The target is primosomal replication protein N from Alcanivoracaceae, or possibly one domain of it: MSTQQNCCVLTGQIAEIEPVRYTPAGVPRLRVWLEHRSRQEEAGTPREVHARLAVILAGTLTDSASGLNVGDQVRVEGFISRAGLKGDAKDRLQLHAQSLSRLD

The starting binder is a nanobody, numbered sequentially along its chain: QVQLQESGGGLVQAGGSLRLSCAASGSTSGINAMGWYRQAPGKEREFVAAITRDGETYYADSVKGRFTISRDNAKNTVYLQMNSLKPEDTAVYYCAVYETSRSFRIYWGQGTQVTVSS

A model of the two together, with the target as the first chain:
């Protein structure tokens, strides 16, 4: 049981789609790169925000991702996790998708 | 587009062997993974085996040691050698081909029946 929350929603453009990989259990995983640009307010000051973040689609979500293209605008809902357990990967974050929607 | 031609299914006695093939044709330059799933009546489709472009192989626990996946990159063909077949292996086997380039696409074969009699 956990009292902590981990919810992330991000919109952006698909910049890159990596070759599909599999977990040892045979679950397909797709890593795509999402580029985000927005204007935000921080401490009363307008800021231009640019971010590039890896988005992980796994299992049945890879089926629904069929048809995705570089350049597509998408909205991703999911949770943040580190990219790996050791080295530089423990300090990098990635977004594990629970849903992905294409935008017009 | 990618078109898939599956072959090699059939009826076999328990303990026997079959070899499935799936040939991809059309715009095949973006294919990075090929594999097999299976579905028995009344059950969900389950993963069987997959092979990546660079030769990494993955197997469901239920088939490890009995099934061998391989691919011929020049022919864009994936093979599944199924040995020591059991009645539990009875299912429709579907070839799945993953294209990853500037797009992501999954292509599914029409399915081939494998029936293992006891």
């Amino acid at each position: 049981m956990s009292t902590q929350q981990n919810c992330c929603v991000l919109t952006g453009q698909i910049a890159e789609i990596e070759p599909v990989r599999y977990t040892p259990a045979g679950v397909p995983r797709l890593r795509v790169w999402l580029e985000h640009r927005s204007r935000q307010e921080e401490a009363g000051t307008p800021r231009e925000v640019h971010a590039r973040l890896a988005v992980i689609l796994a299992g049945t979500l890879t089926d629904s991702a069929s048809g995705l293209n570089v350049g597509d605008q998408v909205r991703v809902e999911g949770f943040i996790s580190r990219a790996g357990l050791k080295g530089d990967a423990k300090d990098r974050l990635q977004l594990h998708a629970q849903s992905l929607s294409r935008l017009d | 587009q990618v078109q898939l031609q599956e072959s090699g299914g059939g009826l076999v006695q328990a303990g026997g062997s079959l070899r499935l093939s799936c040939a991809a044709s059309g715009s095949t330059s973006g294919i990075n993974a090929m594999g097999w799933y299976r579905q028995a009546p009344g059950k969900e489709r389950e993963f069987v085996a997959a092979i990546t472009r660079d030769g990494e192989t993955y197997y469901a626990d239920s088939v490890k040691g009995r099934f061998t996946i391989s691919r011929d990159n020049a022919k864009n063909t994936v093979y599944l050698q199924m040995n020591s077949l059991k009645p539990e292996d009875t299912a429709v086997y579907y070839c799945a081909v993953y294209e990853t380039s500037r797009s992501f696409r999954i292509y599914w074969g029409q399915g081939t029946q494998v029936t293992v009699s006891s």

The site has two neighbouring parts. Target Y22 lies against the binder's A33, F47, A50 and Y58. The binder's CDR3 covers target I17 to V20 and L30, reaches the helical residues T62 and A65, and hydrogen bonds to the backbone of the S66 to V70 loop. All structures and outcomes here come from prediction, and real binding may differ.

## Candidate 1: Y59→N + S101→G

Binder Y59, in CDR2, only grazes target P24, and S101, in CDR3, only grazes target I17. The pair ranks better and becomes the current lead. N59 makes no consistent contact and G101 stays at the margin, while binder F104 picks up target V20 and R102 stops packing against target V70. Glycine may let the loop settle more comfortably, but the two substitutions cannot be separated.

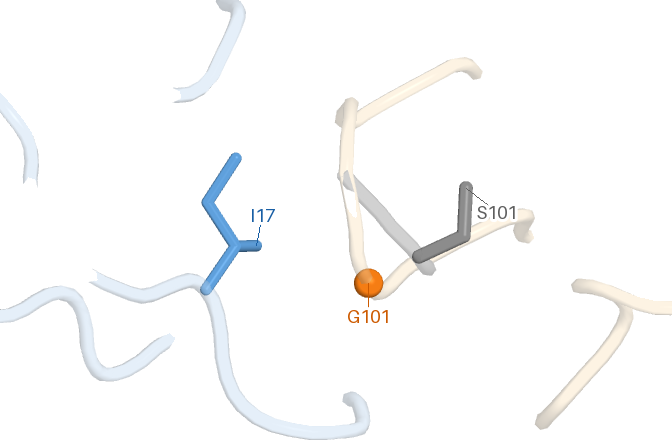
S101→G beside target I17, with the old side chain gray, the new one orange and the target blue. Dashes in these pictures mark polar contacts in a single prediction; the discussion ignores those that don't recur across predictions.

## Candidate 2: F104→L + I106→L

Binder F104 packs against target I17, V20, L30, T62, A65 and S66, and I106 rests on target S66. Predicted binding is stronger, and both leucines join the current lead. L104 keeps I17, L30 and A65, L106 packs against D63, and both retain their backbone hydrogen bonds. Binder Y98 now reaches target P28 and hydrogen bonds to T62, although binder R45 loses its salt bridge to D63. The smaller residue at 104 may leave room for the tyrosine.

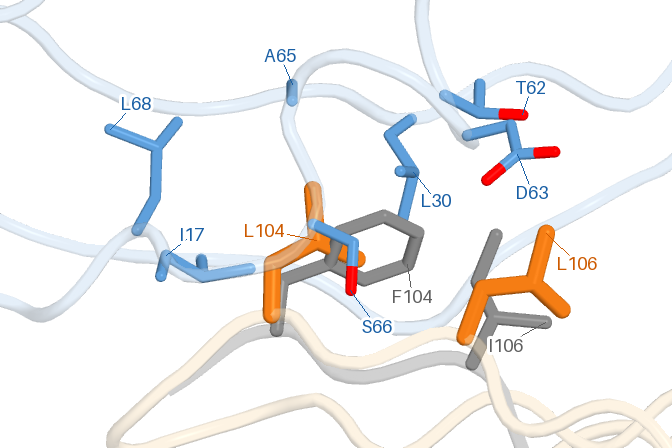
F104→L + I106→L with target I17, L30, T62, D63, A65 and S66.

## Candidate 3: T100→S + L104→I

Binder T100 packs against target I17 and P19, next to L104 on I17, L30 and A65. This candidate ranks worse. S100 trades that packing for hydrogen bonds to the target backbone at E18 and V20, while I104 keeps leucine's partners. Threonine's methyl group may be worth more than the new bonds, or isoleucine may fit less well.

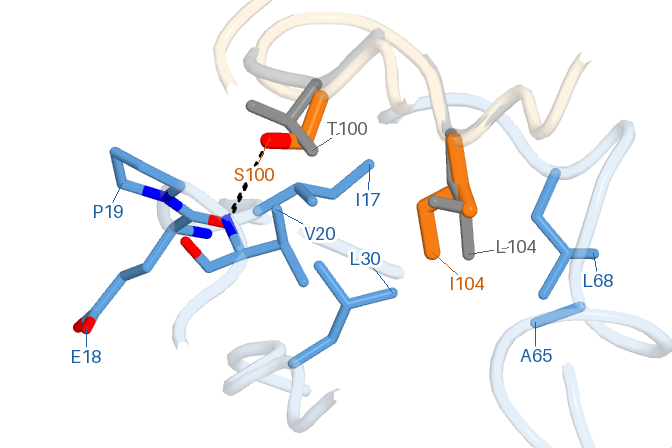
T100→S + L104→I with target I17 to V20, L30 and A65.

## Candidate 4: L104→S

Binder L104 sits in the hydrophobic patch formed by target I17, L30 and A65. With serine, predicted binding is far weaker. The backbone hydrogen bonds to target G67 and L68 survive, but packing against L30 and A65 is gone. A small polar side chain probably leaves the patch unfilled, and the backbone cannot compensate.

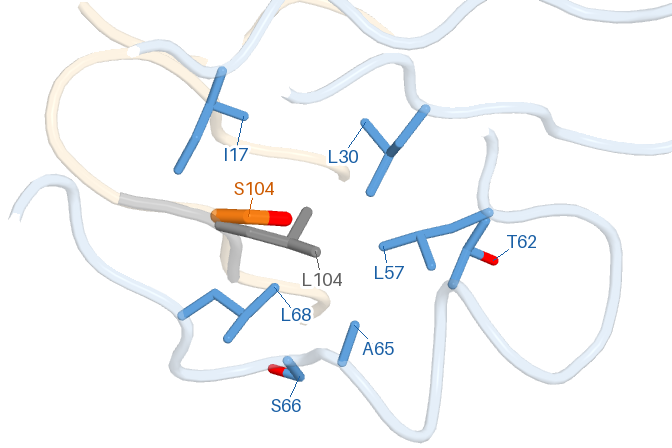
L104→S among target I17, L30, A65 and L68.

## Candidate 5: Y98→I + L104→S

Binder Y98 lies against target V20, P28 and T62, and L104 covers the adjoining I17, L30 and A65. The combination ranks far worse. No reliable binding pose emerges, so there are no new contacts to interpret. S104 is already costly alone, and removing the tyrosine may compound the damage.

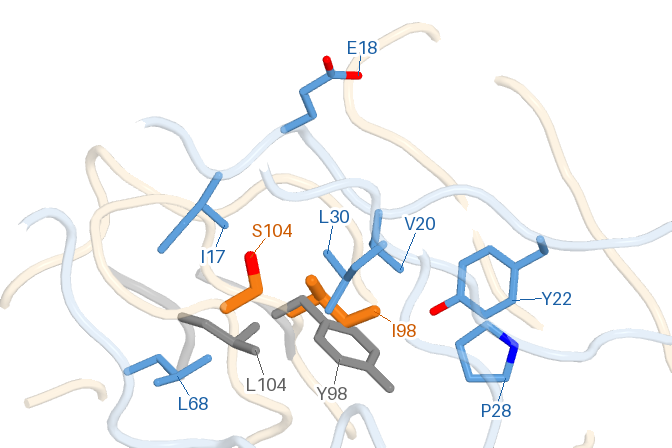
Y98→I + L104→S laid onto the earlier design's pose, near target I17, V20, P28 and L30.

## Candidate 6: G101→L + L106→I

Binder G101 makes a backbone hydrogen bond to target I17, and L106 packs against target D63. Predicted binding becomes much weaker. Yet L101 keeps that bond and adds P19, and I106 touches T62, D63 and S66, so the contacts do not explain the result. A bulky residue at 101 might strain the loop.

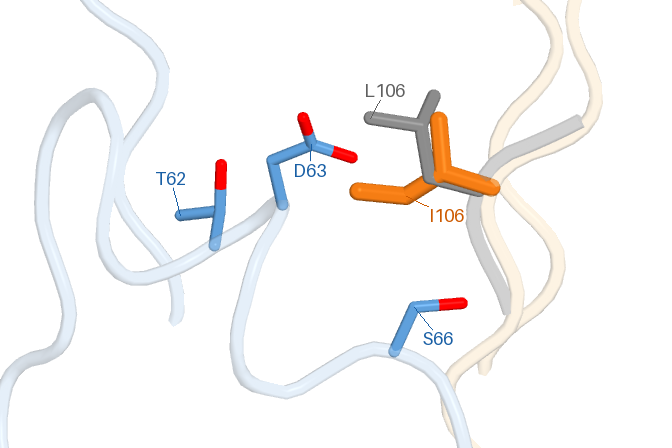
L106→I beside target T62, D63 and S66.

## Candidate 7: R105→L

Binder R105 hydrogen bonds to target N69 and to the backbone of G67 and L68. The ranking is essentially unchanged, and the current lead keeps arginine. L105 only brushes S66 and G67, while binder S103 gains a hydrogen bond to N69. Arginine's bonds may be worth little where water competes for them. The bond between binder G101 and target I17 also disappears, so it too seems dispensable.

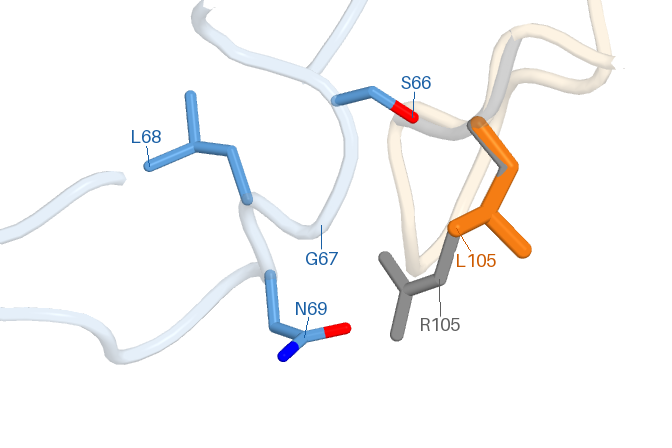
R105→L along target S66 to N69.

## Candidate 8: Y98→Q + L104→I

Binder Y98 spans target V20, P28 and T62, and L104 contacts target I17, L30 and A65. The result is a worse ranking. I104 preserves those contacts, but Q98 holds only V20. Glutamine lacks the ring's reach and broad face, a plausible cause, though isoleucine may share the blame.

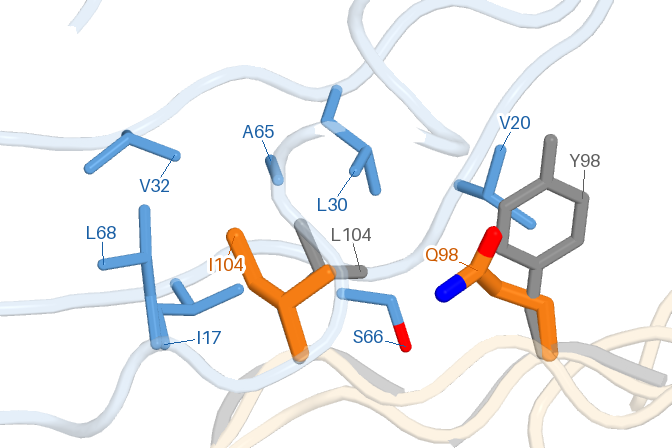
Y98→Q + L104→I with target I17, V20, L30 and A65.

## Candidate 9: Y98→H + T100→L

Binder Y98 reaches from target V20 to P28 and T62, while T100 rests on target I17 and P19. Here predicted binding is far weaker. H98 retains only V20. L100 adds E18, but binder L104 loses target I17, suggesting that the larger side chain crowds its neighbour while the shorter ring falls short of T62.

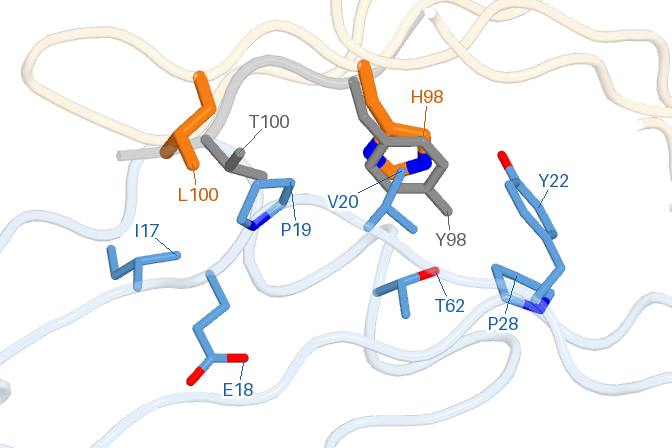
Y98→H + T100→L with target I17 to V20, P28 and T62.

## Candidate 10: L104→I + L106→W

Binder L104 packs against target I17, L30 and A65, and L106 against target D63. This pair ranks worse. I104 keeps the same partners, and W106 spreads over P28, T62 and D63. Binder Y98 shifts from P28 to L30, and T100 loses P19. The indole may compete with the tyrosine for space, although its effect is not isolated.

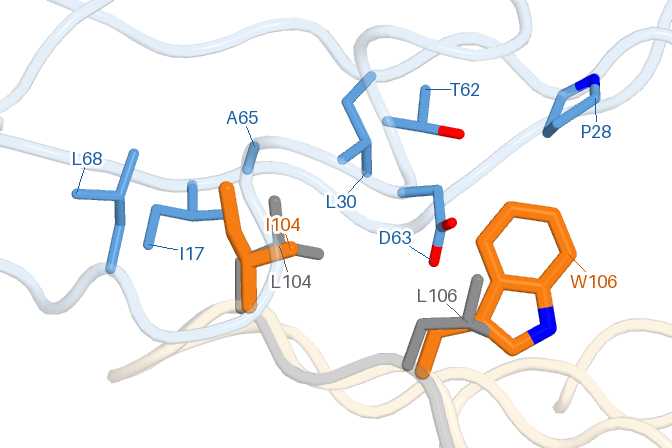
L104→I + L106→W with target I17, P28, L30, T62, D63 and A65.

## Candidate 11: L106→N

Binder L106 leans on target D63, with its backbone hydrogen bonded to S66. Asparagine gives weaker predicted binding. N106 keeps the backbone bond and adds hydrogen bonds to D63 and S66. These probably do not repay the lost packing and the cost of stripping water from an amide.

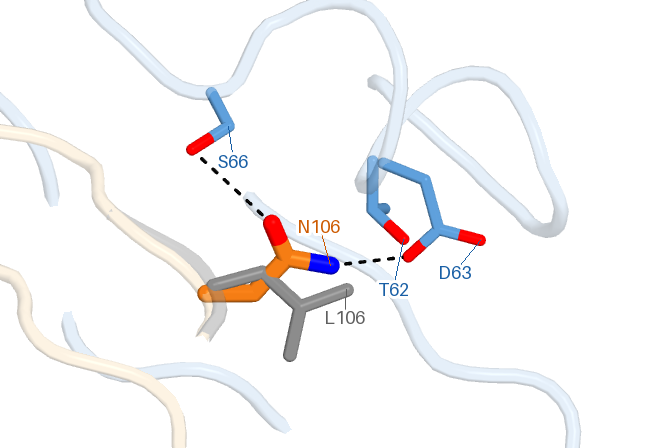
L106→N beside target T62, D63 and S66.

## Candidate 12: A50→W + Y58→M

In CDR2, binder A50 and Y58 both pack against target Y22, and Y58 also touches T23. The candidate ranks much worse. W50 still contacts Y22, but M58 moves to P24, binder A33 loses Y22, and Y98 loses target P28. Added bulk and the loss of an aromatic partner could both disturb how Y22 is seated.

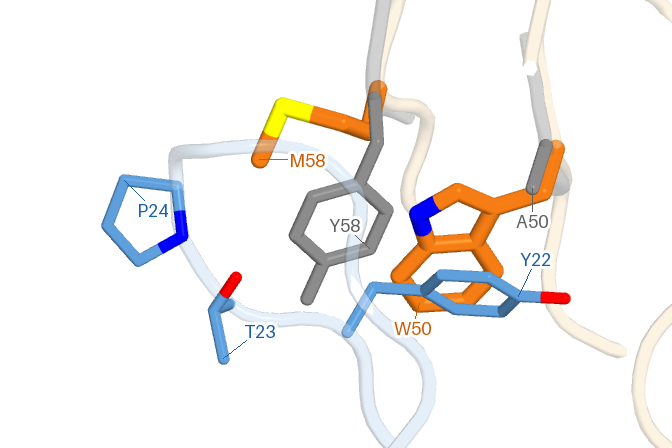
A50→W + Y58→M around target Y22, T23 and P24.

## Candidate 13: Y98→F + T100→P

Binder Y98 packs against target V20 and P28 and hydrogen bonds to T62, while T100 covers target I17 and P19. Predicted binding is far weaker. F98 keeps packing on V20 and T62 but loses P28 and the hydrogen bond, and P100 holds only P19. Proline may distort CDR3, so the penalty cannot be assigned to the missing hydroxyl alone.

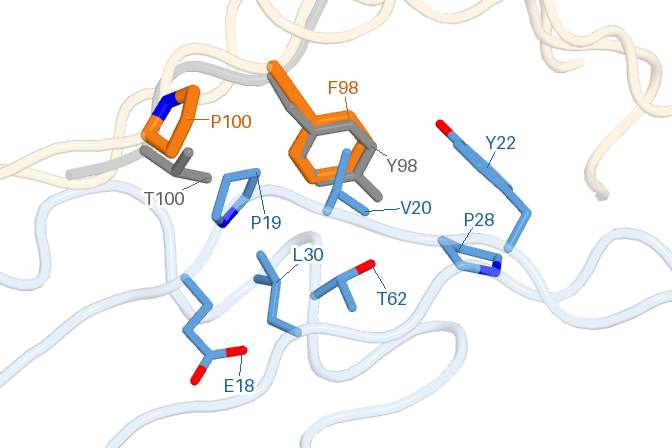
Y98→F + T100→P with target P19, V20, P28 and T62.

## Candidate 14: A33→W

Binder A33, in CDR1, packs against target Y22. Tryptophan ranks far worse, and the prediction finds no dependable pose. The likely reason is steric: alanine leaves room for the target's ring, and an indole would take that space.

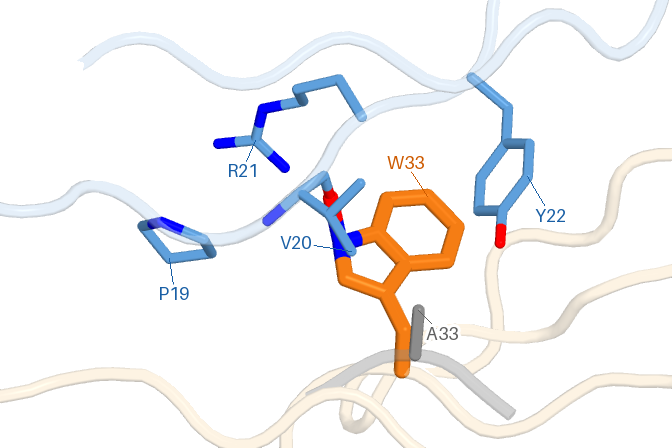
A33→W near target P19 to Y22.

## Candidate 15: T100→A + R105→E

Binder T100 contacts target I17 and P19, and R105 hydrogen bonds along target G67 to N69. Together the substitutions make predicted binding much weaker. A100 only skims its surroundings, and E105 bonds to S66 instead. Since leucine is tolerated at 105, the cost probably comes from lost packing at 100, the new negative charge, or both.

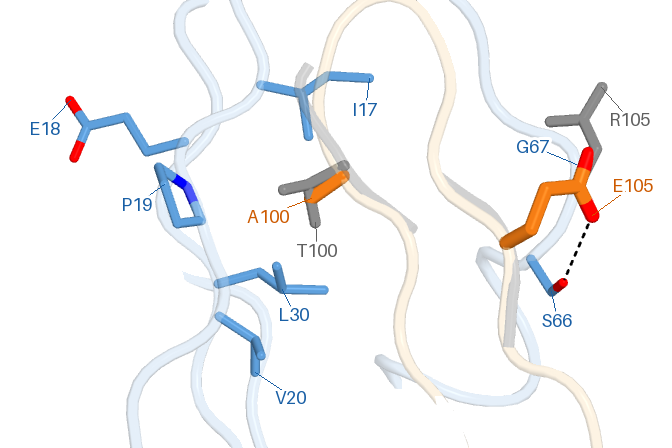
T100→A + R105→E with target I17 to V20, S66 and G67.

## Candidate 16: Y98→V + S103→I

Binder Y98 bridges target V20, P28 and T62, and S103 lies against target N69. The ranking is worse. V98 reaches only V20. I103 adds G67, while binder R105 loses its hold on G67 and L68. Those arginine contacts appear expendable, making the shortened side chain at 98 the likelier cause.

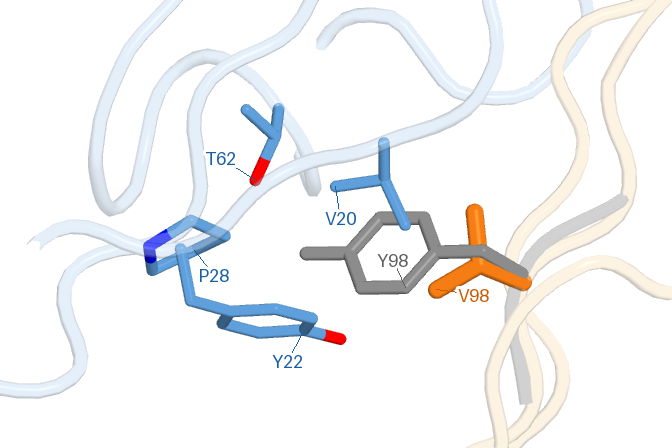
Y98→V with target V20, Y22, P28 and T62.

## Candidate 17: G101→I + L104→W

Binder G101 bonds to the backbone of target I17, and L104 fills the patch at I17, L30 and A65. This combination ranks far worse. I101 makes no lasting contact. W104 extends to V20 and T62, bonding to the T62 backbone, while binder Y98 loses P28 and its own T62 hydrogen bond. As with phenylalanine, a large ring at 104 seems to hinder the tyrosine, though I101 may also contribute.

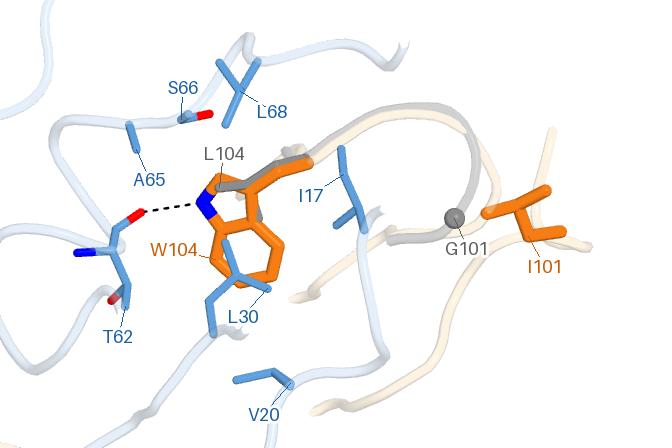
G101→I + L104→W with target I17, V20, L30, T62 and A65.

## Candidate 18: N32→S

Binder N32, in CDR1, packs against target P19 and V20. Serine makes predicted binding stronger and is carried into the current lead. S32 keeps P19 and hydrogen bonds to the V20 backbone. Its short side chain apparently places a hydroxyl well for that bond.

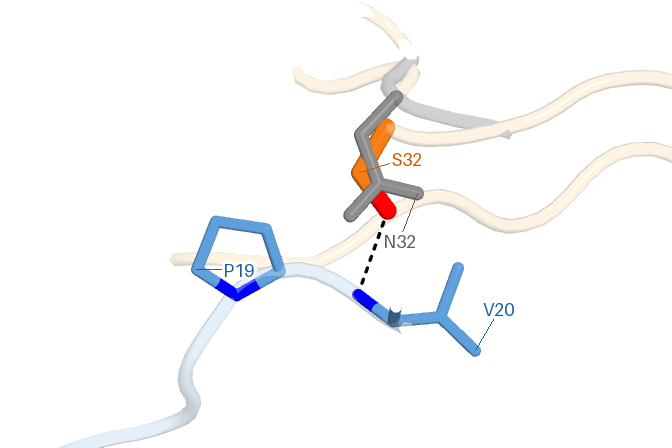
N32→S beside target P19 and V20.

## Candidate 19: Y98→S

Binder Y98 packs against target V20, P28 and T62, with a hydrogen bond to T62. Serine ranks far worse. S98 hardly reaches V20, and the hydrogen bonds from binder S32 to target V20 and from binder W108 to target D63 disappear. This single substitution suggests that the tyrosine both supplies contacts and steadies the surrounding interface.

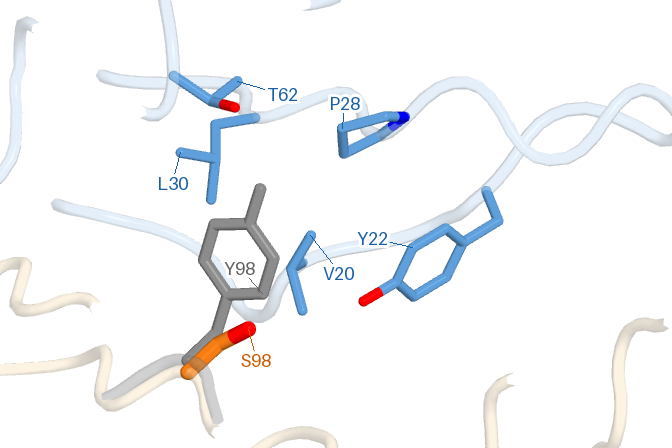
Y98→S with target V20, P28, L30 and T62.

## What this target wants

The best design is candidate 18, which carries N32→S + Y59→N + S101→G + F104→L + I106→L and ranks far better than the start, with a confidently predicted interface.

Its sequence is: QVQLQESGGGLVQAGGSLRLSCAASGSTSGISAMGWYRQAPGKEREFVAAITRDGETYNADSVKGRFTISRDNAKNTVYLQMNSLKPEDTAVYYCAVYETGRSLRLYWGQGTQVTVSS

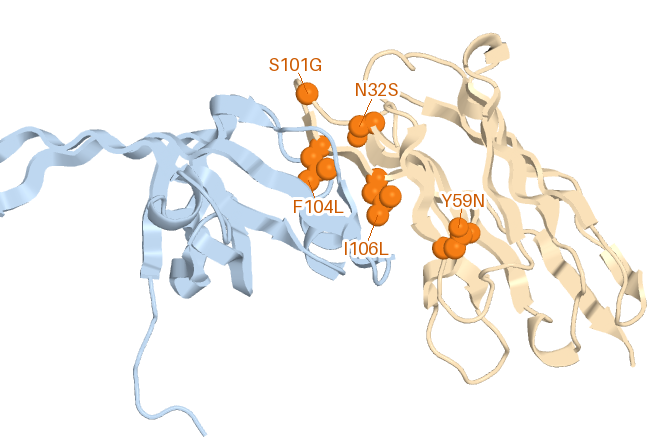
The final complex, with the target pale blue, the binder pale orange and side chains that differ from the start as orange spheres.

The predictions favor an interface built on binder Y98 and L104. Tyrosine at 98 spans target V20, P28 and T62, and every candidate replacing it ranks lower. Position 104 wants a medium hydrophobic side chain against target I17, L30 and A65. Serine is too small there, aromatics seem to crowd Y98, and isoleucine appears only in lower-ranking pairs.

Around this core, the predictions favor serine at binder 32 for the target's V20 backbone and leucine at 106 against target D63. On evidence from paired substitutions, they also favor threonine at 100 and glycine at 101. Binder 105 accepts arginine or leucine. Target Y22 appears to need the room left by binder A33 and A50, with F47 and Y58 alongside.

The things to avoid are bulk beside target Y22 or at binder 101, a shorter side chain at 98, and trading hydrophobic packing at 104 or 106 for polar groups.